The starting design was a 63-residue helical minibinder, modelled against a GIY-YIG domain-containing protein from Nitrosotalea.

Target sequence: MSYSDWMPFNKENIGKVPIKAGVYFLGSEHETTYIGASNNIHERLEEHMNSTDVCIKGTVSFCYHETLFPEAEEEKQLTAFQYEHGRLPKCNKSK

Starting design: MKLTEEELEELIYEDAIQYLFEINGLDIDDEEDREFFLKLAEEYLETGDYSAFMRELRERKEQ

Predicted starting complex, target first:
Amino acid sequence: MSYSDWMPFNKENIGKVPIKAGVYFLGSEHETTYIGASNNIHERLEEHMNSTDVCIKGTVSFCYHETLFPEAEEEKQLTAFQYEHGRLPKCNKSK
Amino acid sequence: MKLTEEELEELIYEDAIQYLFEINGLDIDDEEDREFFLKLAEEYLETGDYSAFMRELRERKEQ
């Protein structure tokens, strides 16, 4: 199943996201800034909308993909991003 | 969660599943590998235990 189109990161569009397992991408004007997975992507995106994290607060767009295997899809996407860019997305900072 | 046989067969063509076949050395065209994977996948969908799922996939590869 394909990923959704990128859409503006706002309450209206998050309200359209299904209460389902999947992965999502958060983006700034220039790049994907966060890749995450959840058993409830609707709830998780609402949490990011209300985040106080300075990095996440810079989000202007997002897309998502429903999958019964969110952890595997997240691993796949983070691995591909790291191969392409040589780093994790900036908001997926390592500690 | 129980899936129909058709749903199970369609599951294999999801990108995440093909990724799991690839990293664990399973052949998506091999009926034994598909049956093995789907049995573990159903357990994962019922339990939500990704660590156990991945451990069992790796253990088959090591045999």
């Amino acid at each position: 199943m394909s990923y959704s189109d990128w859409m503006p990161f706002n309450k209206e569009n998050i309200g359209k996201v299904p209460i389902k397992a999947g992965v999502y991408f958060l983006g700034s004007e220039h790049e994907t800034t966060y890749i995450g997975a959840s058993n409830n992507i609707h709830e998780r995106l609402e949490e990011h909308m209300n985040s106080t994290d300075v990095c996440i607060k810079g989000t202007v767009s997002f897309c998502y993909h429903e999958t019964l295997f969110p952890e595997a899809e997240e691993e796949k996407q983070l691995t591909a991003f790291q191969y392409e860019h040589g780093r994790l997305p900036k908001c997926n900072k390592s500690k | 969660m129980k899936l129909t046989e058709e749903e199970l067969e369609e599951l294999i063509y999801e990108d995440a599943i093909q990724y799991l076949f690839e990293i664990n050395g399973l052949d998506i065209d091999d009926e034994e590998d598909r049956e093995f994977f789907l049995k573990l996948a159903e357990e994962y969908l019922e339990t939500g235990d990704y660590s156990a799922f991945m451990r069992e996939l790796r253990e088959r590869k090591e045999q």

The binder sat on a target loop carrying L68 and F69 and on the helix that follows. Binder L11 (helix 1), I17 (helix 2), A41, Y44 and L45 (helix 3) and F53 (helix 4) gathered around target F69, while binder M1 and L45 touched target L68. Along the target helix, binder A16 lay against A72 and E73, L20 against A72, Y19 against E75 and K76, and Y50 against E71, A72 and E75. Binder Y44 hydrogen-bonded to target E71, and Y19 and Y50 to target E75.

All structures and binding effects here were computed, not measured, and may be mistaken. Each round mutated the binder and was compared with the reference, the best design up to that point.

Round 1 introduced F53M, which seemed in the prediction to favor complex formation relative to the starting design. In helix 4, methionine touched target F69 as phenylalanine had, while binder A16 lost contact with target A72. A flexible side chain may have fitted the target ring more comfortably, though the contacts alone did not explain the gain. This variant became the reference.

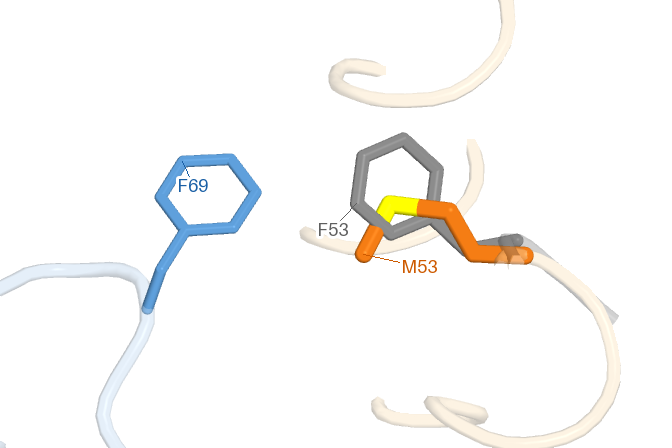
F53M beside target F69, with the old side chain in gray, the new one in orange and target residues in blue. The close-ups each come from a single predicted structure, whose polar contacts are dashed; the text follows the consensus of the predictions, so the two can differ.

In round 2, the L20S variant was modelled as a far weaker binder. Leucine in helix 2 had covered target A72, and with serine no reliable binding arrangement emerged. A small polar side chain probably could not replace that hydrophobic cover. L20 stayed.

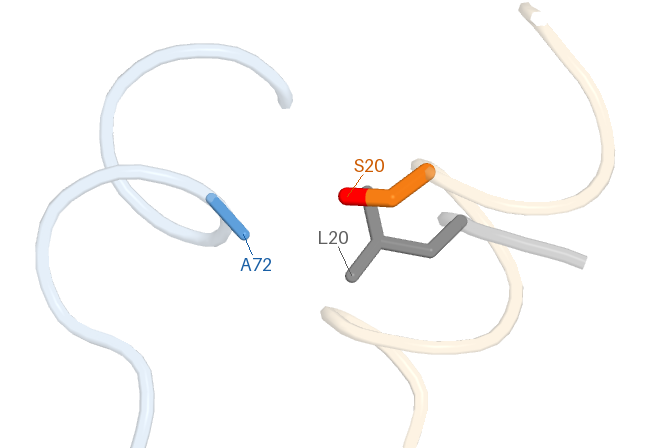
L20S next to target A72.

Round 3 tested Y50R and flagged a possible large loss of affinity. The helix 4 tyrosine had rested on target E71 and A72 and hydrogen-bonded to E75. Arginine might seem suited to those glutamates, but the model could not place the variant confidently, suggesting that charge was no substitute for the ring and its hydroxyl.

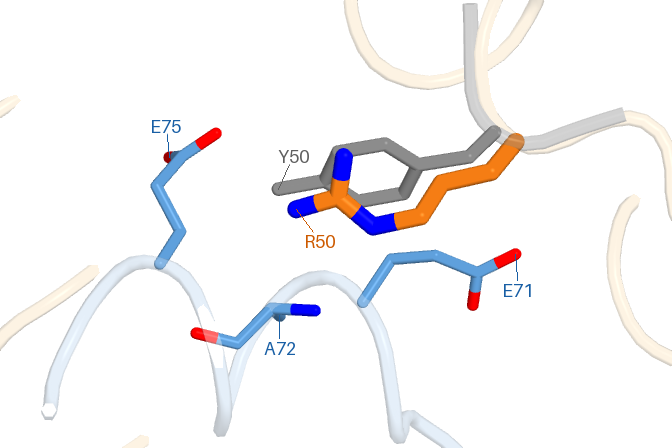
Y50R laid onto the earlier design's pose, with target E71, A72 and E75.

When Y50Q was introduced in round 4, predicted binding was weakened. Glutamine touched target F69 and E71 and hydrogen-bonded to the backbone of E71 and A72, but the bond to E75 was gone. Binder Y44 exchanged its contacts with target E71 for a bond to the L68 backbone, and binder L45 left target F69. A new bond from the binder S51 backbone to target E71 and renewed contact between binder A16 and target A72 apparently did not compensate. Y50 was retained.

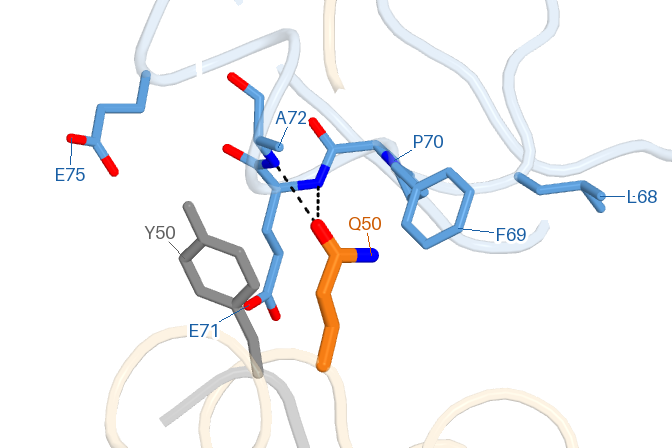
Y50Q with target L68 through A72 and E75.

Round 5 combined I17F+Y19W, which seemed to strongly disfavor the modelled complex. Both sit in helix 2. F17 still touched target F69, and W19 still lay on target E75 and K76 but lacked the tyrosine's hydrogen bond to E75. Binder A16 regained target A72. Crowding at 17 or the missing bond at 19 could have been responsible, and this round could not separate them. Neither was kept.

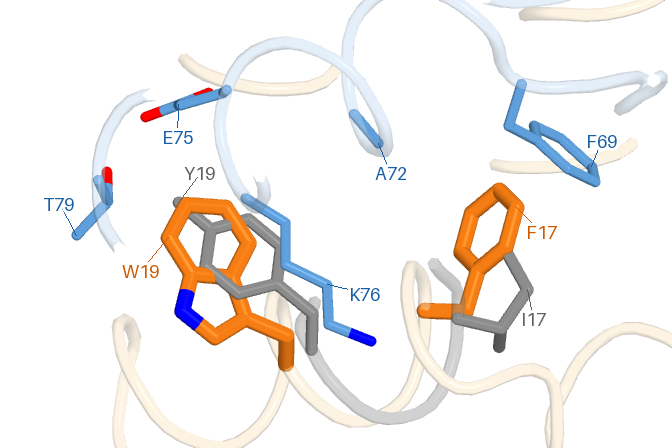
I17F+Y19W with target F69, A72, E75, K76 and T79.

The E46K+Y50F variant of round 6 was computed to be a weaker binder. Position 46 in helix 3 made no lasting target contact with either side chain. F50 kept the packing on target E71 and A72 but, having no hydroxyl, could not bond to E75. That loss, shared with Y50Q, was the likelier cause, although the charge reversal at 46 may have contributed. The reference was unchanged.

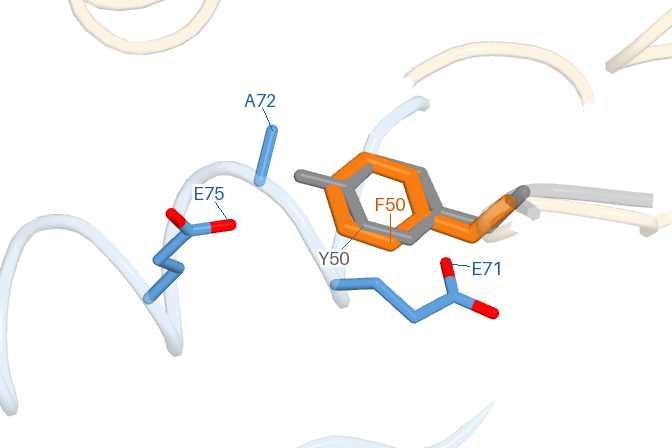
Y50F with target E71, A72 and E75.

Round 7, L11W+L20W, raised a flag for a possible steep drop in affinity. The leucines had lain against target F69 and A72 respectively, and with tryptophans the binder found no dependable pose. The large rings may have overfilled the interface, but the blame could not be assigned to either one.

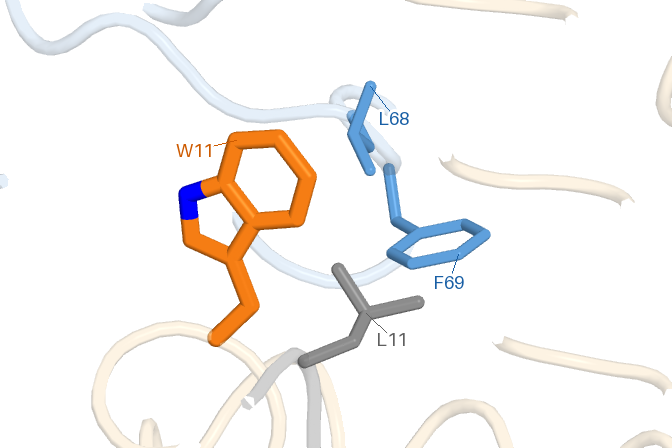
L11W beside target L68 and F69.

When A41M was introduced in round 8, predicted binding was essentially unchanged. The longer helix 3 side chain still touched target F69. Binder L11 picked up target L68 and binder A16 picked up target A72, while binder M53 lost target F69 and binder Y19 lost its bond to target E75. These shifts may have cancelled out, and the reference kept alanine.

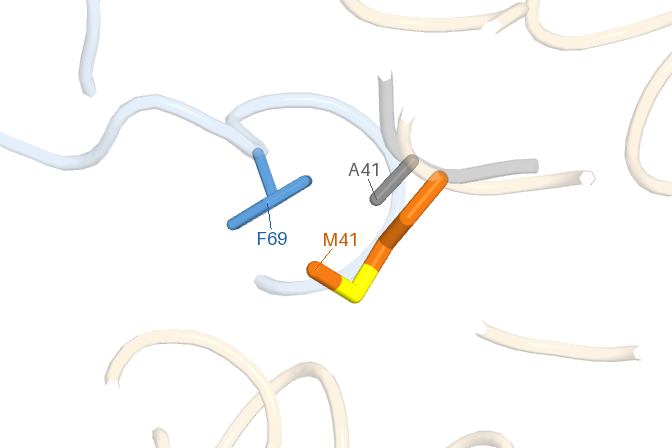
A41M beside target F69.

In round 9, I17M seemed to disfavor the predicted complex relative to the reference. Both side chains touched target F69 and nothing else shifted, so the contacts offered no explanation. A compact, branched side chain may sit better against the ring than a long, flexible one.

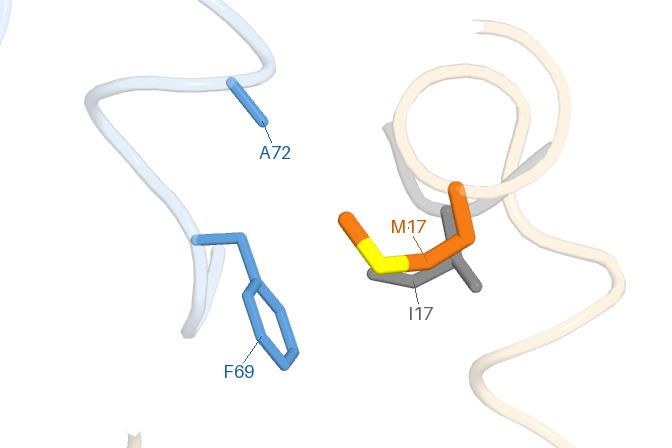
I17M with target F69 and A72.

Round 10 gave the L3H+A41V variant, modelled as a much weaker binder. L3, in the N-terminal loop, had only grazed target L68, and histidine made no lasting contact. V41 stayed on target F69 and binder A16 gained target A72, but binder M1 left target L68, Y19 lost its bond to target E75, and Y44 stopped packing on target E71. Since methionine had been tolerated at 41, any harm from valine more likely came from branching than from size. L3H could also have been responsible, and both were dropped.

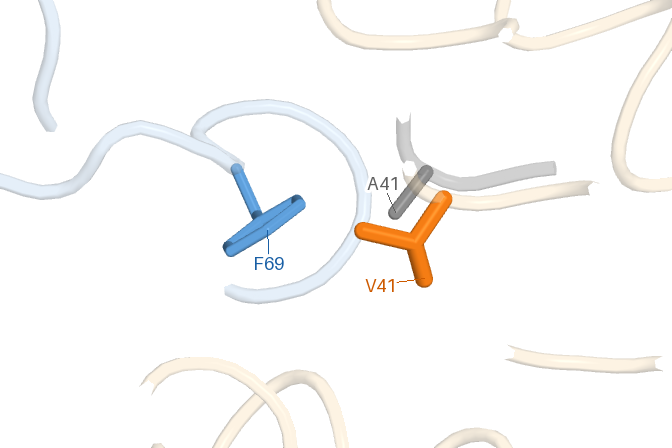
A41V beside target F69.

The flag on A16K in round 11 was a possible severe loss of affinity. The helix 2 alanine had sat against target E73. Lysine could in principle pair with that glutamate, yet no convincing complex was obtained. There was probably too little room for a long side chain where the helices meet.

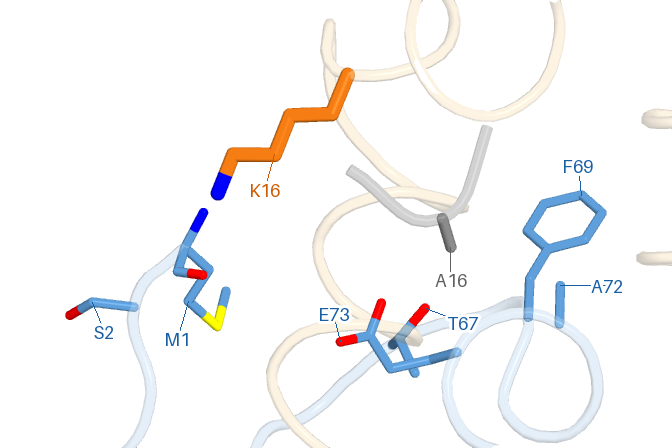
A16K laid onto the earlier design's pose, with target residues including T67, F69, A72 and E73.

When I17F was introduced alone in round 12, predicted binding was greatly weakened. Phenylalanine still reached target F69, but binder M1 lost target L68 and binder Y19 lost its bond to target E75, as though the ring had nudged the binder out of place. I17F was thus enough to account for round 5, leaving the effect of Y19W unknown.

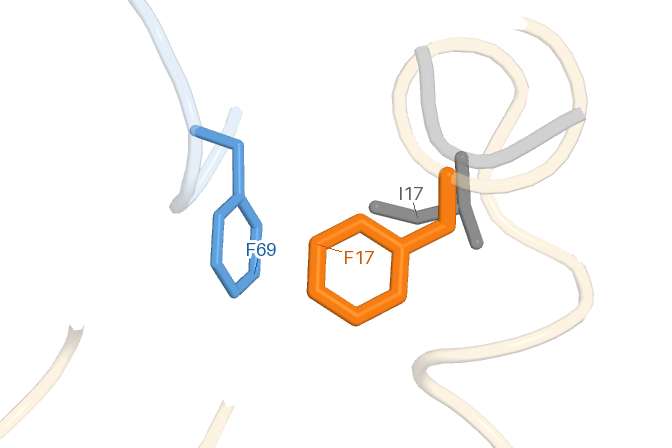
I17F beside target F69.

Round 13 tested A16Y, which seemed to weigh heavily against complex formation in the model. Tyrosine touched target F69 instead of E73, and the bond from binder Y19 to target E75 disappeared. As with lysine, the likely trouble was bulk in a tight space.

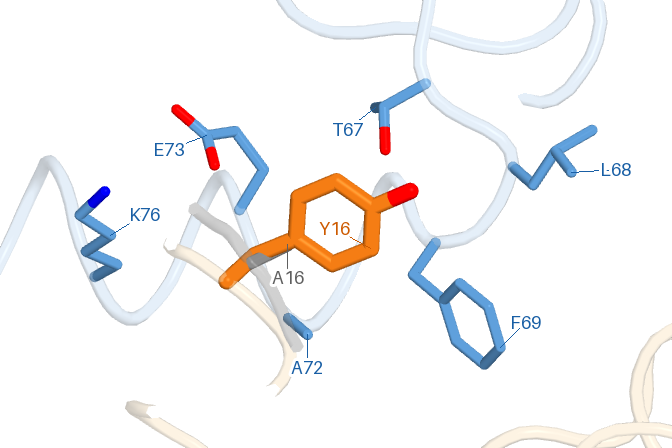
A16Y with target T67, L68, F69, A72, E73 and K76.

In round 14, the A16S+Y44R variant was predicted to be a far weaker binder. S16 lay against target A72 and E73. R44, in helix 3, kept contact with target F69 and formed a salt bridge to E71, replacing the tyrosine's packing and hydrogen bond there. Binder Y50 also lost its bond to target E75. Removing the ring or burying a serine hydroxyl could each have been costly, and the salt bridge did not rescue the pair.

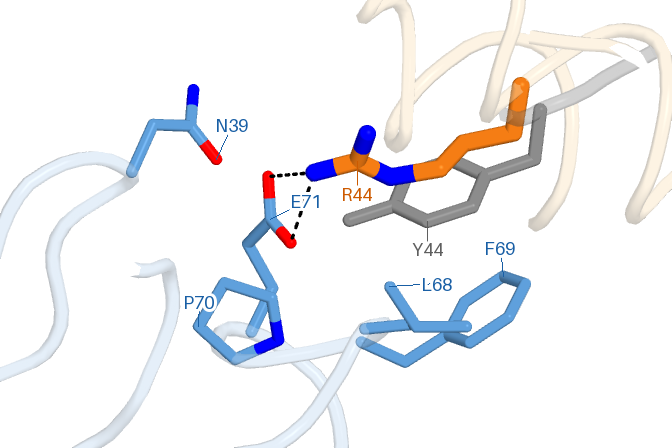
Y44R with target N39 and L68 through E71.

Round 15 flagged I12L as a possible affinity gain. Neither side chain at this helix 1 position made lasting contact with the target, so the interface did not explain the result. Leucine generally suits a helix better than isoleucine and may have steadied the binder's fold. The new reference carried I12L+F53M.

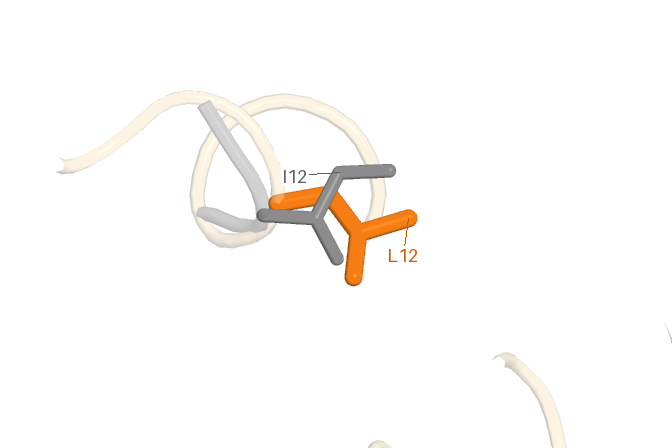
I12L, with no target residue close enough to be drawn.

When Y44L was introduced in round 16, predicted binding fell sharply. Leucine kept contact with target F69 but neither packed on E71 nor bonded to it, and binder M53 came away from target F69. Together with round 14, this suggested that position 44 needed tyrosine's ability to engage both target residues with a ring and a hydroxyl.

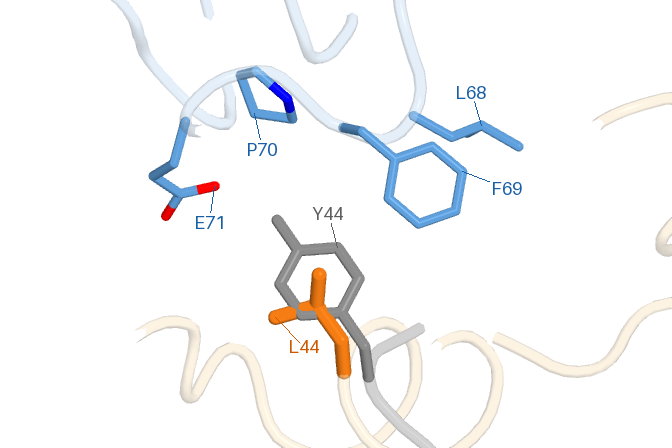
Y44L with target L68 through E71.

In round 17, A16Y+L20I seemed to strongly disfavor the predicted complex. Binder A16 had been touching target A72 and E73, and L20 target A72, but the variant could not be positioned with confidence. A16Y had already been very damaging alone, so little could be learned about isoleucine at 20.

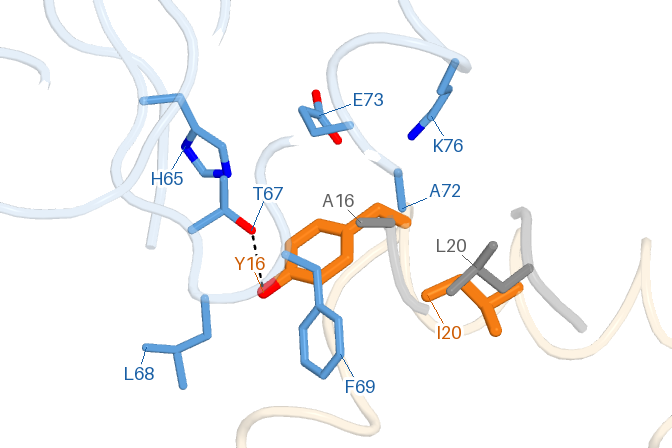
A16Y+L20I with target H65, T67 through F69, A72, E73 and K76.

Round 18 gave the I17V+M54K variant, modelled as a stronger binder. The smaller, still branched valine stayed on target F69, although binder L45 lost that contact. In helix 4, M54 had made no lasting target contact, whereas K54 formed a salt bridge with target E75. The added charge pair and a roomier fit around F69 were both plausible reasons, and neither mutation was tested alone. Both were kept.

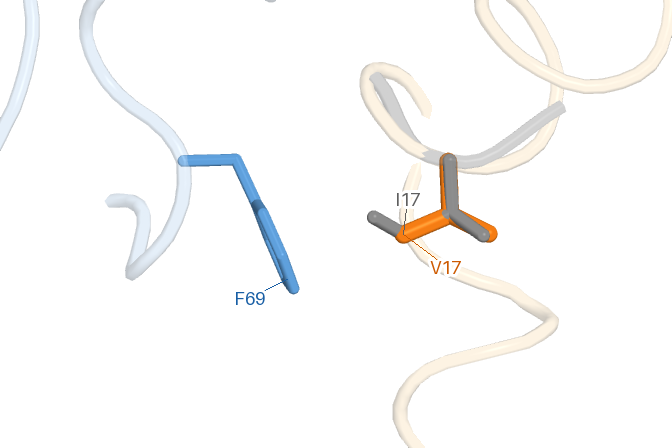
I17V beside target F69.

The best design overall carried I12L+I17V+F53M+M54K and was predicted to bind far better than the start. Its confidently modelled interface also included a hydrogen bond from binder E14 to target T67.

Final design: MKLTEEELEELLYEDAVQYLFEINGLDIDDEEDREFFLKLAEEYLETGDYSAMKRELRERKEQ

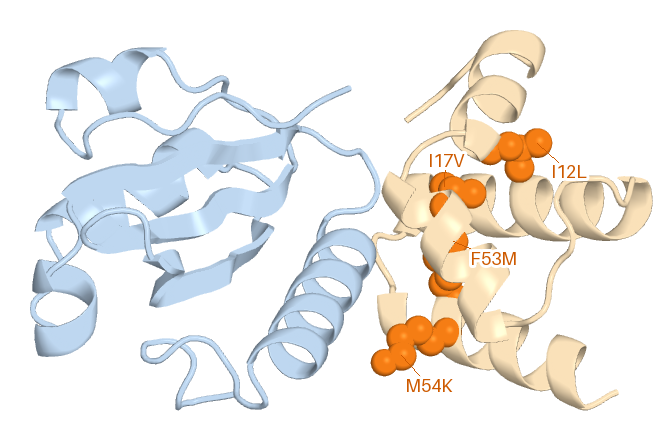
The final complex, with the target in pale blue, the binder in pale orange and the side chains that differ from the start as orange spheres.

For this target, the predictions favored a close but uncrowded hydrophobic surround for F69, supplied by binder L11, V17, A41 and Y44. Position 17 did best with a compact branched side chain, position 53 preferred methionine to phenylalanine, and position 41 accepted alanine or methionine. Against target A72 and E73, they favored alanine at binder position 16 and leucine at 20. The target's glutamates were best met by tyrosines that both pack and hydrogen-bond, binder Y44 at E71 and Y50 at E75, with Y19 also bonding to E75 but never mutated alone.

The predictions argued against bulk at 16 or 17, serine at 20, and replacing Y44 or Y50, even with a positive charge. The lysine in the improved pair was instead added at 54, where it reached target E75 and left the tyrosines' contacts intact.